Scientist: What is the target, and where does the nanobody sit on it?

Colleague: It is a bacterial DUF600 family protein, or possibly one domain of it. The site is rich in acidic residues and spans strands, helices and adjoining loops. All structures and outcomes here are computed, and none has been checked by experiment.

Scientist: The target sequence is: MDMLELQEQFIGELLDAITEPWERIEVHYENFAWSDGSSEIYVANRFLGDEKIDVDLSVEALDALAALQEHPPQGQSEAWTWLTFTLYATGKYHFDYQYGVPPLVAREIAANR

The starting nanobody is: QGQLVESGGGLVQPGGSLRLSCADAGSIFINYYMGWYRQAPGKERELVARISSDGSIEYADFVKGRFTISRDNAKSTLYLQMNSLKPEDTAMYYCAKKIFITRSFSITYWGQGTRVTVSA

Predicted starting complex, target first:
Amino acid sequence: MDMLELQEQFIGELLDAITEPWERIEVHYENFAWSDGSSEIYVANRFLGDEKIDVDLSVEALDALAALQEHPPQGQSEAWTWLTFTLYATGKYHFDYQYGVPPLVAREIAANR
Amino acid sequence: QGQLVESGGGLVQPGGSLRLSCADAGSIFINYYMGWYRQAPGKERELVARISSDGSIEYADFVKGRFTISRDNAKSTLYLQMNSLKPEDTAMYYCAKKIFITRSFSITYWGQGTRVTVSA
């Protein structure tokens, strides 16, 4: 599957899992690898009015995000290590890709020293 | 690290069988998946089969009943029984263990891999 197909798969899996009302969904997802392992950390929320409610991502949604890492955006040669995703009830959405040591895994490494 | 050790790979003829083993020397967590992944030259690593701590099993579509994943808790060993092998099954096979620290935080450990070659 290519990048667009994986993005659409992720959005589909995300929406299948959320039956409650929302105005905005935000996902922060990290996938950071080292020589013999990797970590995945996410924070996902739906927003309605002034409410911010945690969302549990399905295995299928997480698999799509992990697969997306192997299809870097056009013009990029390095794999991203974390991303943010925003979806509005209007149907508008965007992915923002980031590089380097992700902020959440960095906190977990520091806390476990 | 170095907690997963694969064995059982080798050279077989088409239609043959192999049994891969993965010794897990690490700690056992309540919530985890263990699985087999493969990577052929020039291709991306792909899931072959996955078993969760509750016994749920998932196979990739290409397996089509030819492979069976199982786990022996007493020996802390994961197995992949591969039957009816085809040349397209030629790849490095990796054992992986994914543990869930929380629902939103997981860590995956990989073995070094064992080579499977199915010669035409």

Numbering is sequential along each chain, with no antibody scheme. How do they meet?

Colleague: The binder's CDR3 loop runs along a target strand, with Ser104, Ser106 and Thr108 making backbone hydrogen bonds to target Tyr42, Glu40 and Ser38. Binder Arg50, Lys98 and Arg103 form salt bridges with target Asp63, Glu40 and Asp56, respectively.

Scientist: Each step swaps binder residues in the best design so far, the baseline. What about Glu58 to Tyr in CDR2 with Ile107 to Lys in CDR3?

Colleague: That scores above the start and becomes the baseline. Position 107 shifts from target Trp34 to Ser39, while neither residue at 58 makes a lasting contact. Both swaps make the binder more positive, which may suit an acidic site.

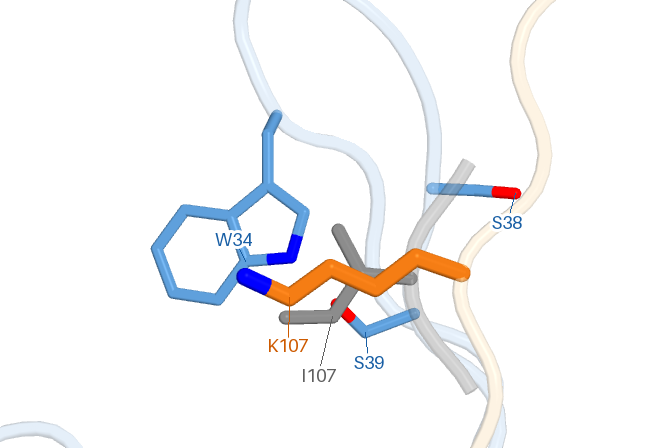
Ile107 to Lys, with the old side chain gray, the new one orange, and target Trp34, Ser38 and Ser39 blue. In every panel, a dashed line is a polar contact in that particular model; some don't hold up in repeat predictions, and the text doesn't count them.

Scientist: And Arg50 to Phe in CDR2, with Arg103 to Ser and Thr108 to His?

Colleague: It scores far below the baseline. No reliable pose emerges. Arg103 can no longer supply its salt bridge to target Asp56, and a second positive charge goes too, but any of the three swaps could be responsible.

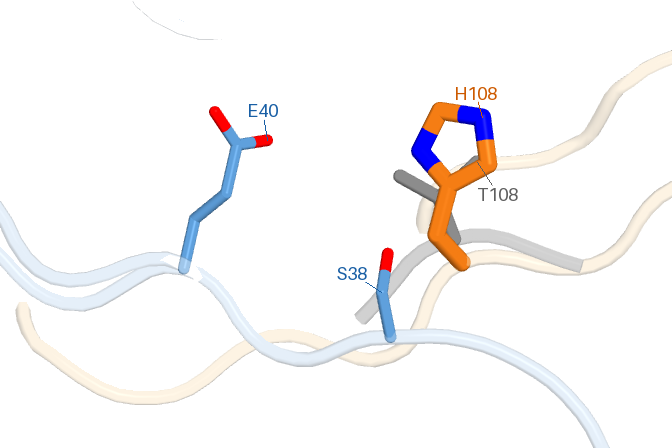
Thr108 to His, overlaid on the earlier pose, beside target Ser38 and Glu40.

Scientist: How about Tyr58 to His, Lys98 to Phe and Lys107 to Arg?

Colleague: This also scores far below, and its placement is uncertain. Phenylalanine cannot replace lysine's salt bridge to target Glu40, which is one plausible cause.

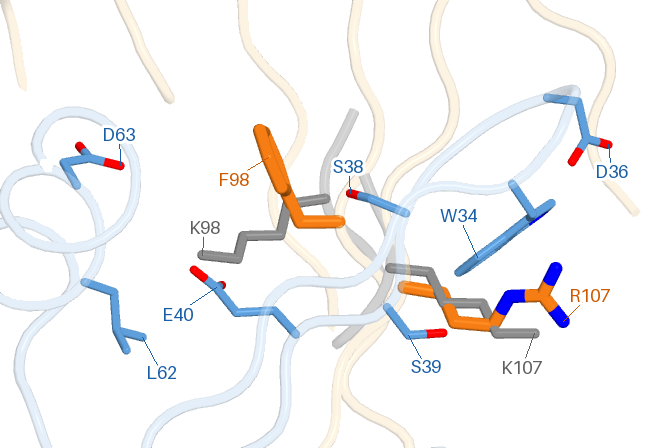
Lys107 to Arg and Lys98 to Phe near target Trp34, Ser39, Glu40 and Asp63.

Scientist: What of Ser52 to Thr and Ser53 to Asn in CDR2, plus Lys98 to His?

Colleague: They score far below the baseline, with no dependable pose. Neither serine has a stable target contact, so suspicion falls on the mostly neutral histidine as a poor partner for target Glu40.

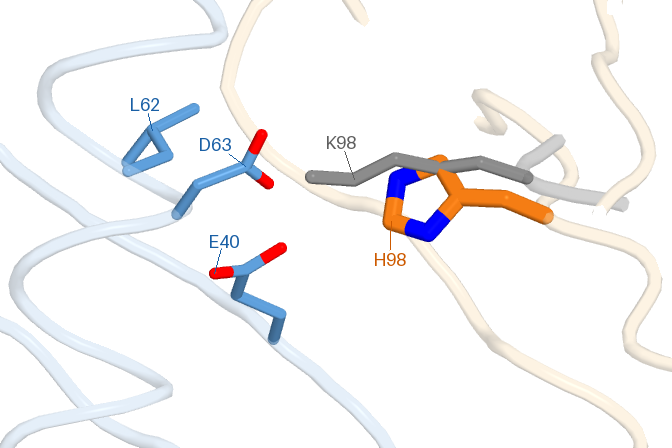
Lys98 to His with target Glu40, Leu62 and Asp63.

Scientist: Tyr33 to Thr in CDR1, with Tyr109 to Leu in CDR3?

Colleague: The pair scores below the baseline. Position 33 loses its packing against target Val59, while leucine, like tyrosine, only grazes target Asp36 and Gly37. Binder Glu44 gains contact with target Glu70, but binder Arg103 loses a backbone hydrogen bond to target Tyr42.

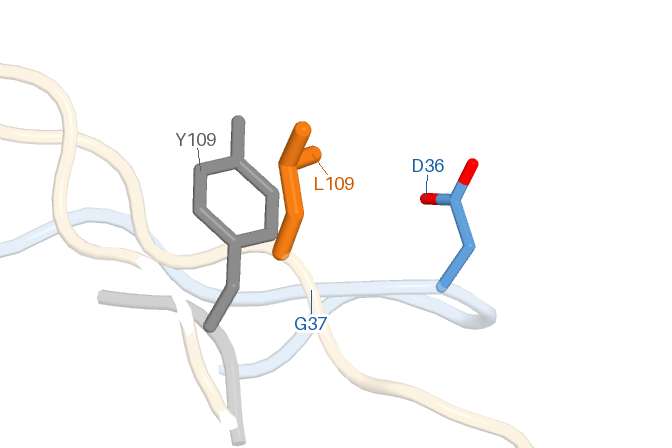
Tyr109 to Leu beside target Asp36 and Gly37.

Scientist: And Tyr109 to Asn alone?

Colleague: It scores below, and the pose becomes unclear. The tyrosine's faint target contacts don't explain that.

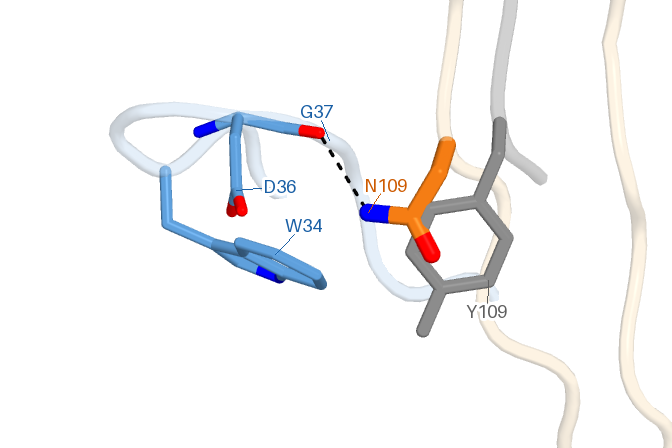
Tyr109 to Asn near target Trp34, Asp36 and Gly37.

Scientist: What does Phe105 to Gly do in CDR3?

Colleague: The design scores far below the baseline and has no settled pose. The ring rests against target Ile41 and Glu108. Glycine removes that packing and probably loosens the paired stretch of backbone.

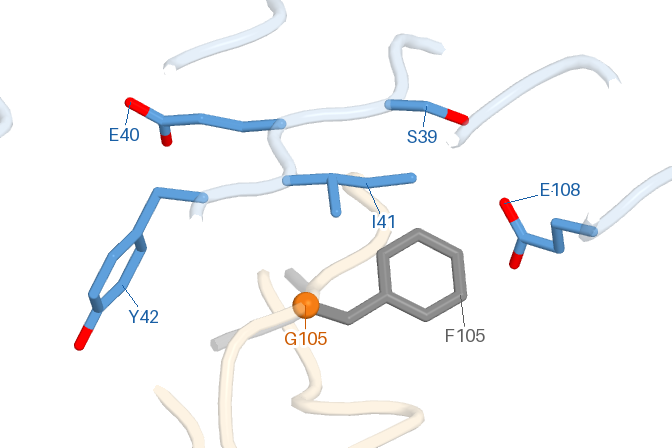
Phe105 to Gly near target Ile41, Tyr42 and Glu108.

Scientist: Ser106 to Asp?

Colleague: That scores far below too, without a trustworthy pose. The serine's backbone pairs with target Glu40, so aspartate would likely put two negative charges side by side.

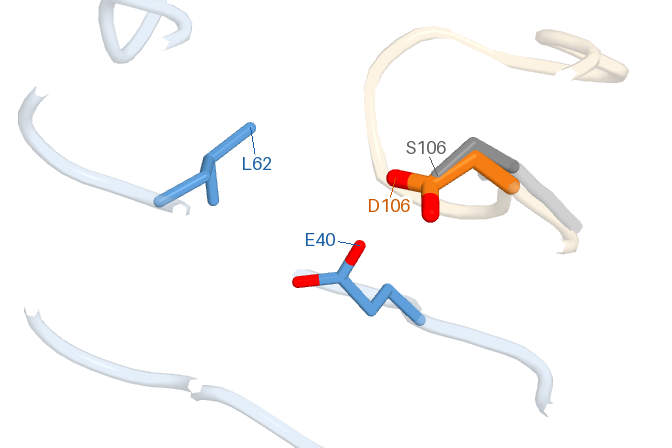
Ser106 to Asp, overlaid on the earlier pose, with target Glu40 and Leu62.

Scientist: How about Phe105 to Tyr with Lys107 to Gln?

Colleague: Together they score above the baseline, and both carry forward. Tyrosine keeps the ring against target Ile41 and Glu108, while glutamine reaches target Trp34 as well as Ser39. That wider contact may help.

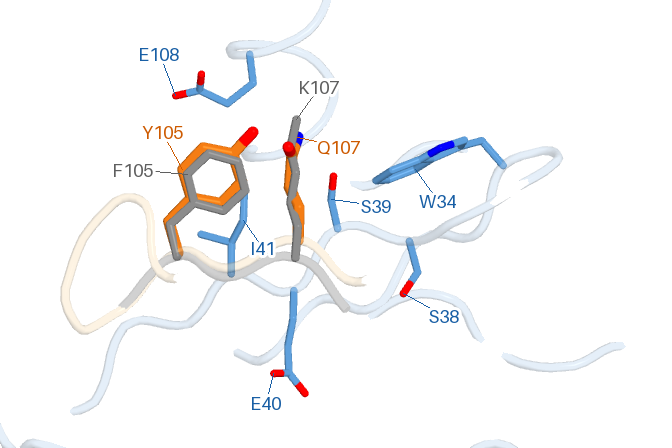
Phe105 to Tyr and Lys107 to Gln with target Trp34, Ser39, Ile41 and Glu108.

Scientist: Lys98 to Arg, with Tyr105 to Phe?

Colleague: It scores about level, so the baseline stays. Arginine's broad charged group bridges to target Asp63 as well as Glu40, while the ring at 105 keeps target Ile41 but loses Glu108.

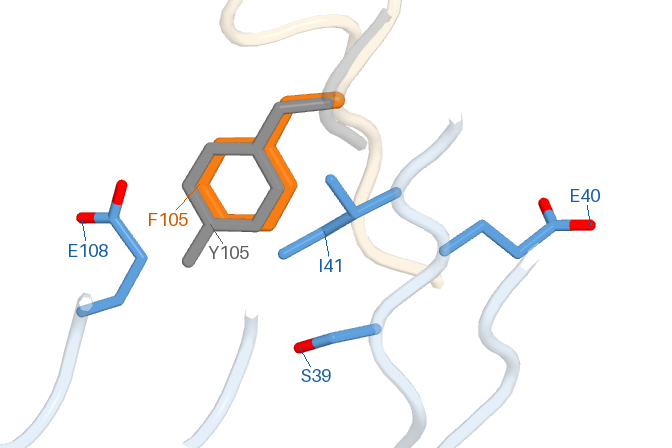
Tyr105 to Phe near target Ile41 and Glu108.

Scientist: What about Arg103 to Lys, Tyr105 to Gln and Gln107 to His?

Colleague: Again the design scores about the same, and nothing is kept. Lysine preserves the bridge to target Asp56, glutamine still lies against target Ile41, and histidine touches target Trp34 and hydrogen-bonds to Ser39. Binder Tyr109 and Trp110 lose contacts with target Trp34 and Asp36, at no evident net cost.

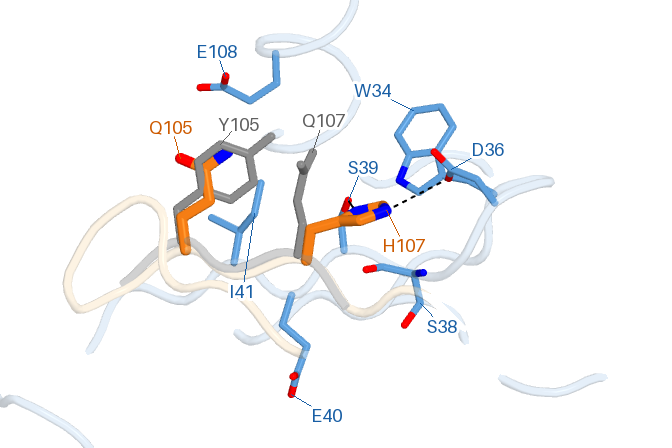
Gln107 to His and Tyr105 to Gln with target Trp34, Ser39 and Ile41.

Scientist: And Tyr33 to Asn, Arg103 to Pro and Ser104 to Ala?

Colleague: This step scores below the baseline. Alanine retains serine's backbone bond and packing with target Tyr42. The likelier costs are asparagine losing target Val59 and proline giving up the bridge to target Asp56.

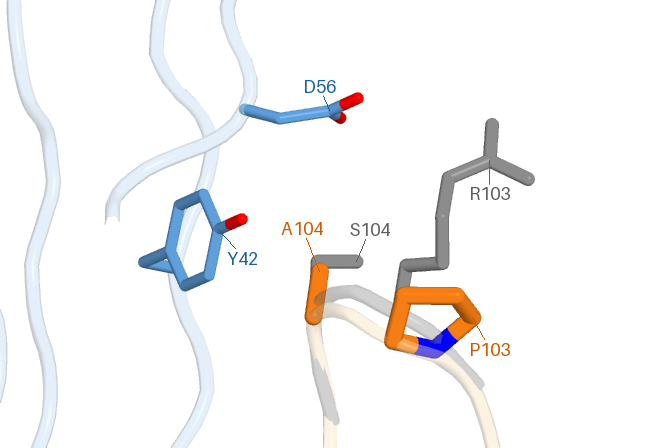
Ser104 to Ala and Arg103 to Pro beside target Tyr42 and Asp56.

Scientist: Tyr105 to Met with Gln107 to Asn?

Colleague: They score far below, leaving the pose unresolved. Flexible methionine may replace the ring poorly at target Ile41, or the shorter asparagine may fail to span target Trp34 and Ser39.

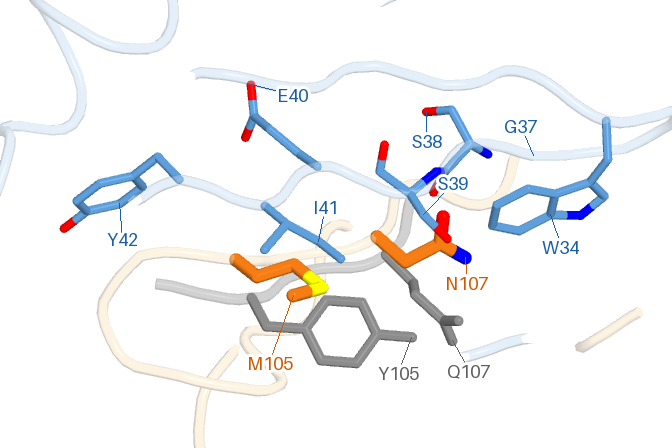
Tyr105 to Met and Gln107 to Asn, overlaid on the earlier pose, with target Trp34, Ser39 and Ile41.

Scientist: What about Tyr105 to Phe by itself?

Colleague: It scores on a par with the baseline, so tyrosine stays. Both rings meet target Ile41 and Glu108. The hydroxyl seems dispensable, which suggests Gln107 accounts for the gain when it arrives with Tyr105.

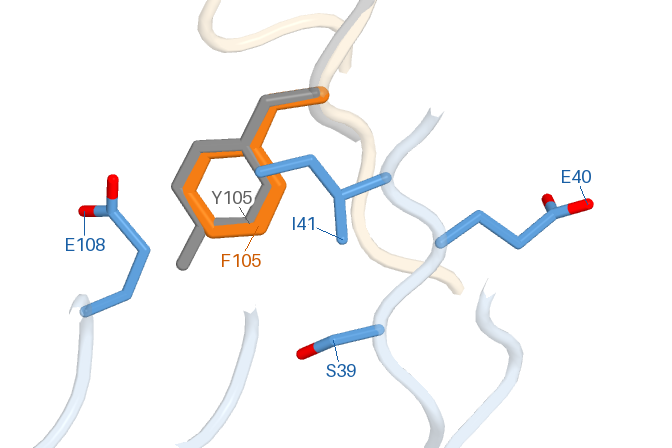
Tyr105 to Phe with target Ser39, Glu40, Ile41 and Glu108.

Scientist: Lys98 to Arg, Ser106 to Ala and Gln107 to Lys?

Colleague: The trio scores above the baseline and replaces it. Arginine bridges target Glu40 and Asp63. Alanine drops serine's additional hydrogen bond to Glu40 but keeps the backbone pairing, and lysine only brushes target Ser38 and Ser39.

Elsewhere, binder Arg50 settles against target Val59. In the framework, Arg45 gains a salt bridge to target Glu70 and Glu44 trades repulsion for packing there, while Trp110 loses its backbone bond to target Asp36. No single swap can take the credit.

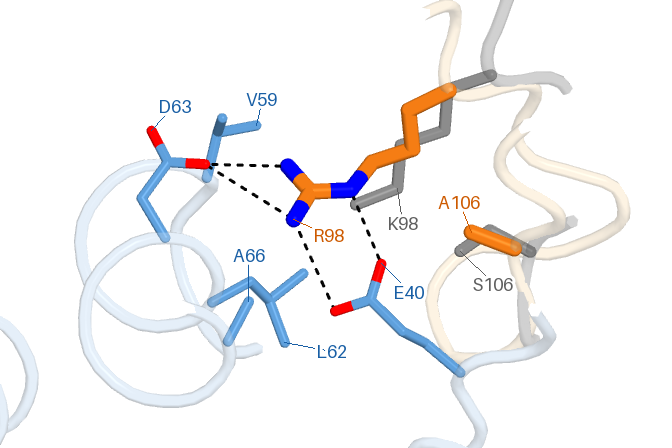
Lys98 to Arg and Ser106 to Ala near target Glu40, Leu62 and Asp63.

Scientist: And Tyr33 to Thr on its own?

Colleague: It scores above the baseline and is kept. Threonine holds the contact with target Val59 this time, and framework Leu47 now meets target Asp63, perhaps because the smaller residue allows a closer fit. The earlier drop with Thr33 may reflect Leu109 or the different background.

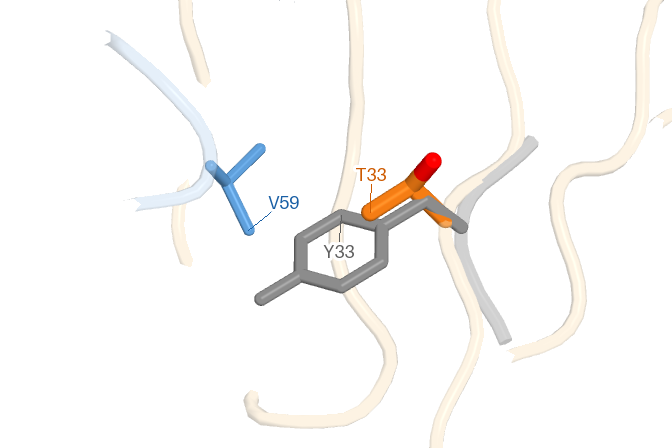
Tyr33 to Thr beside target Val59.

Scientist: How about Tyr105 to Val with Thr108 to Ser?

Colleague: That scores far below the baseline. Valine still touches target Ile41 and serine still pairs with target Ser38, though binder Leu47 loses target Asp63. These contacts hardly explain so large a drop.

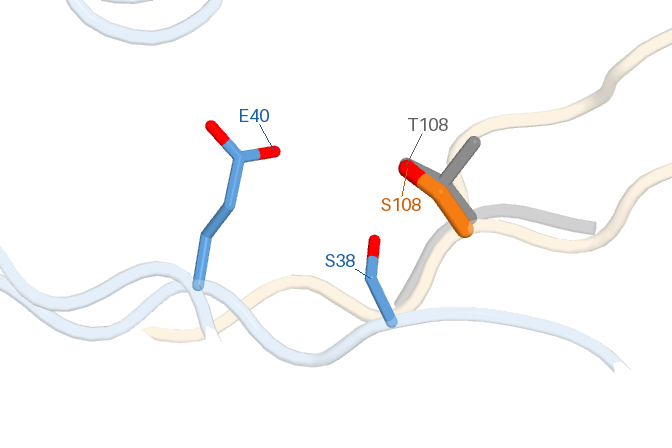
Thr108 to Ser beside target Ser38 and Glu40.

Scientist: Which design is best overall?

Colleague: The one carrying Thr33, Tyr58, Arg98, Tyr105, Ala106 and Lys107. It scores far above the start, with a confidently predicted interface.

Its sequence is: QGQLVESGGGLVQPGGSLRLSCADAGSIFINYTMGWYRQAPGKERELVARISSDGSIYYADFVKGRFTISRDNAKSTLYLQMNSLKPEDTAMYYCAKRIFITRSYAKTYWGQGTRVTVSA

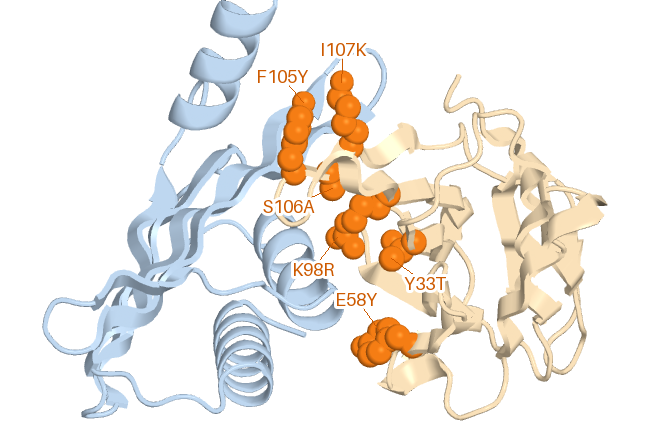
The final complex, with the target pale blue, the binder pale orange and side chains that differ from the start as orange spheres.

Scientist: So what does this target want from a binder?

Colleague: The predictions favor a CDR3 whose backbone at 104, 106 and 108 pairs with target Tyr42, Glu40 and Ser38. Around it they favor positive side chains: lysine or arginine at 98 for target Glu40 and at 103 for target Asp56. In the best model, binder Arg50 also meets target Glu60 and Asp63, and binder Arg45 meets target Glu70.

For packing, they favor an aromatic ring at 105 against target Ile41, though glutamine is tolerated in one combination. Position 106 suits a small, uncharged residue, and binder Thr33 and Phe100 cover target Val59. Position 107 accepts several side chains.

They disfavor aspartate at 106, glycine at 105, the tested replacements of Tyr109, and combinations that remove the charge at 98 or 103 or replace Thr108.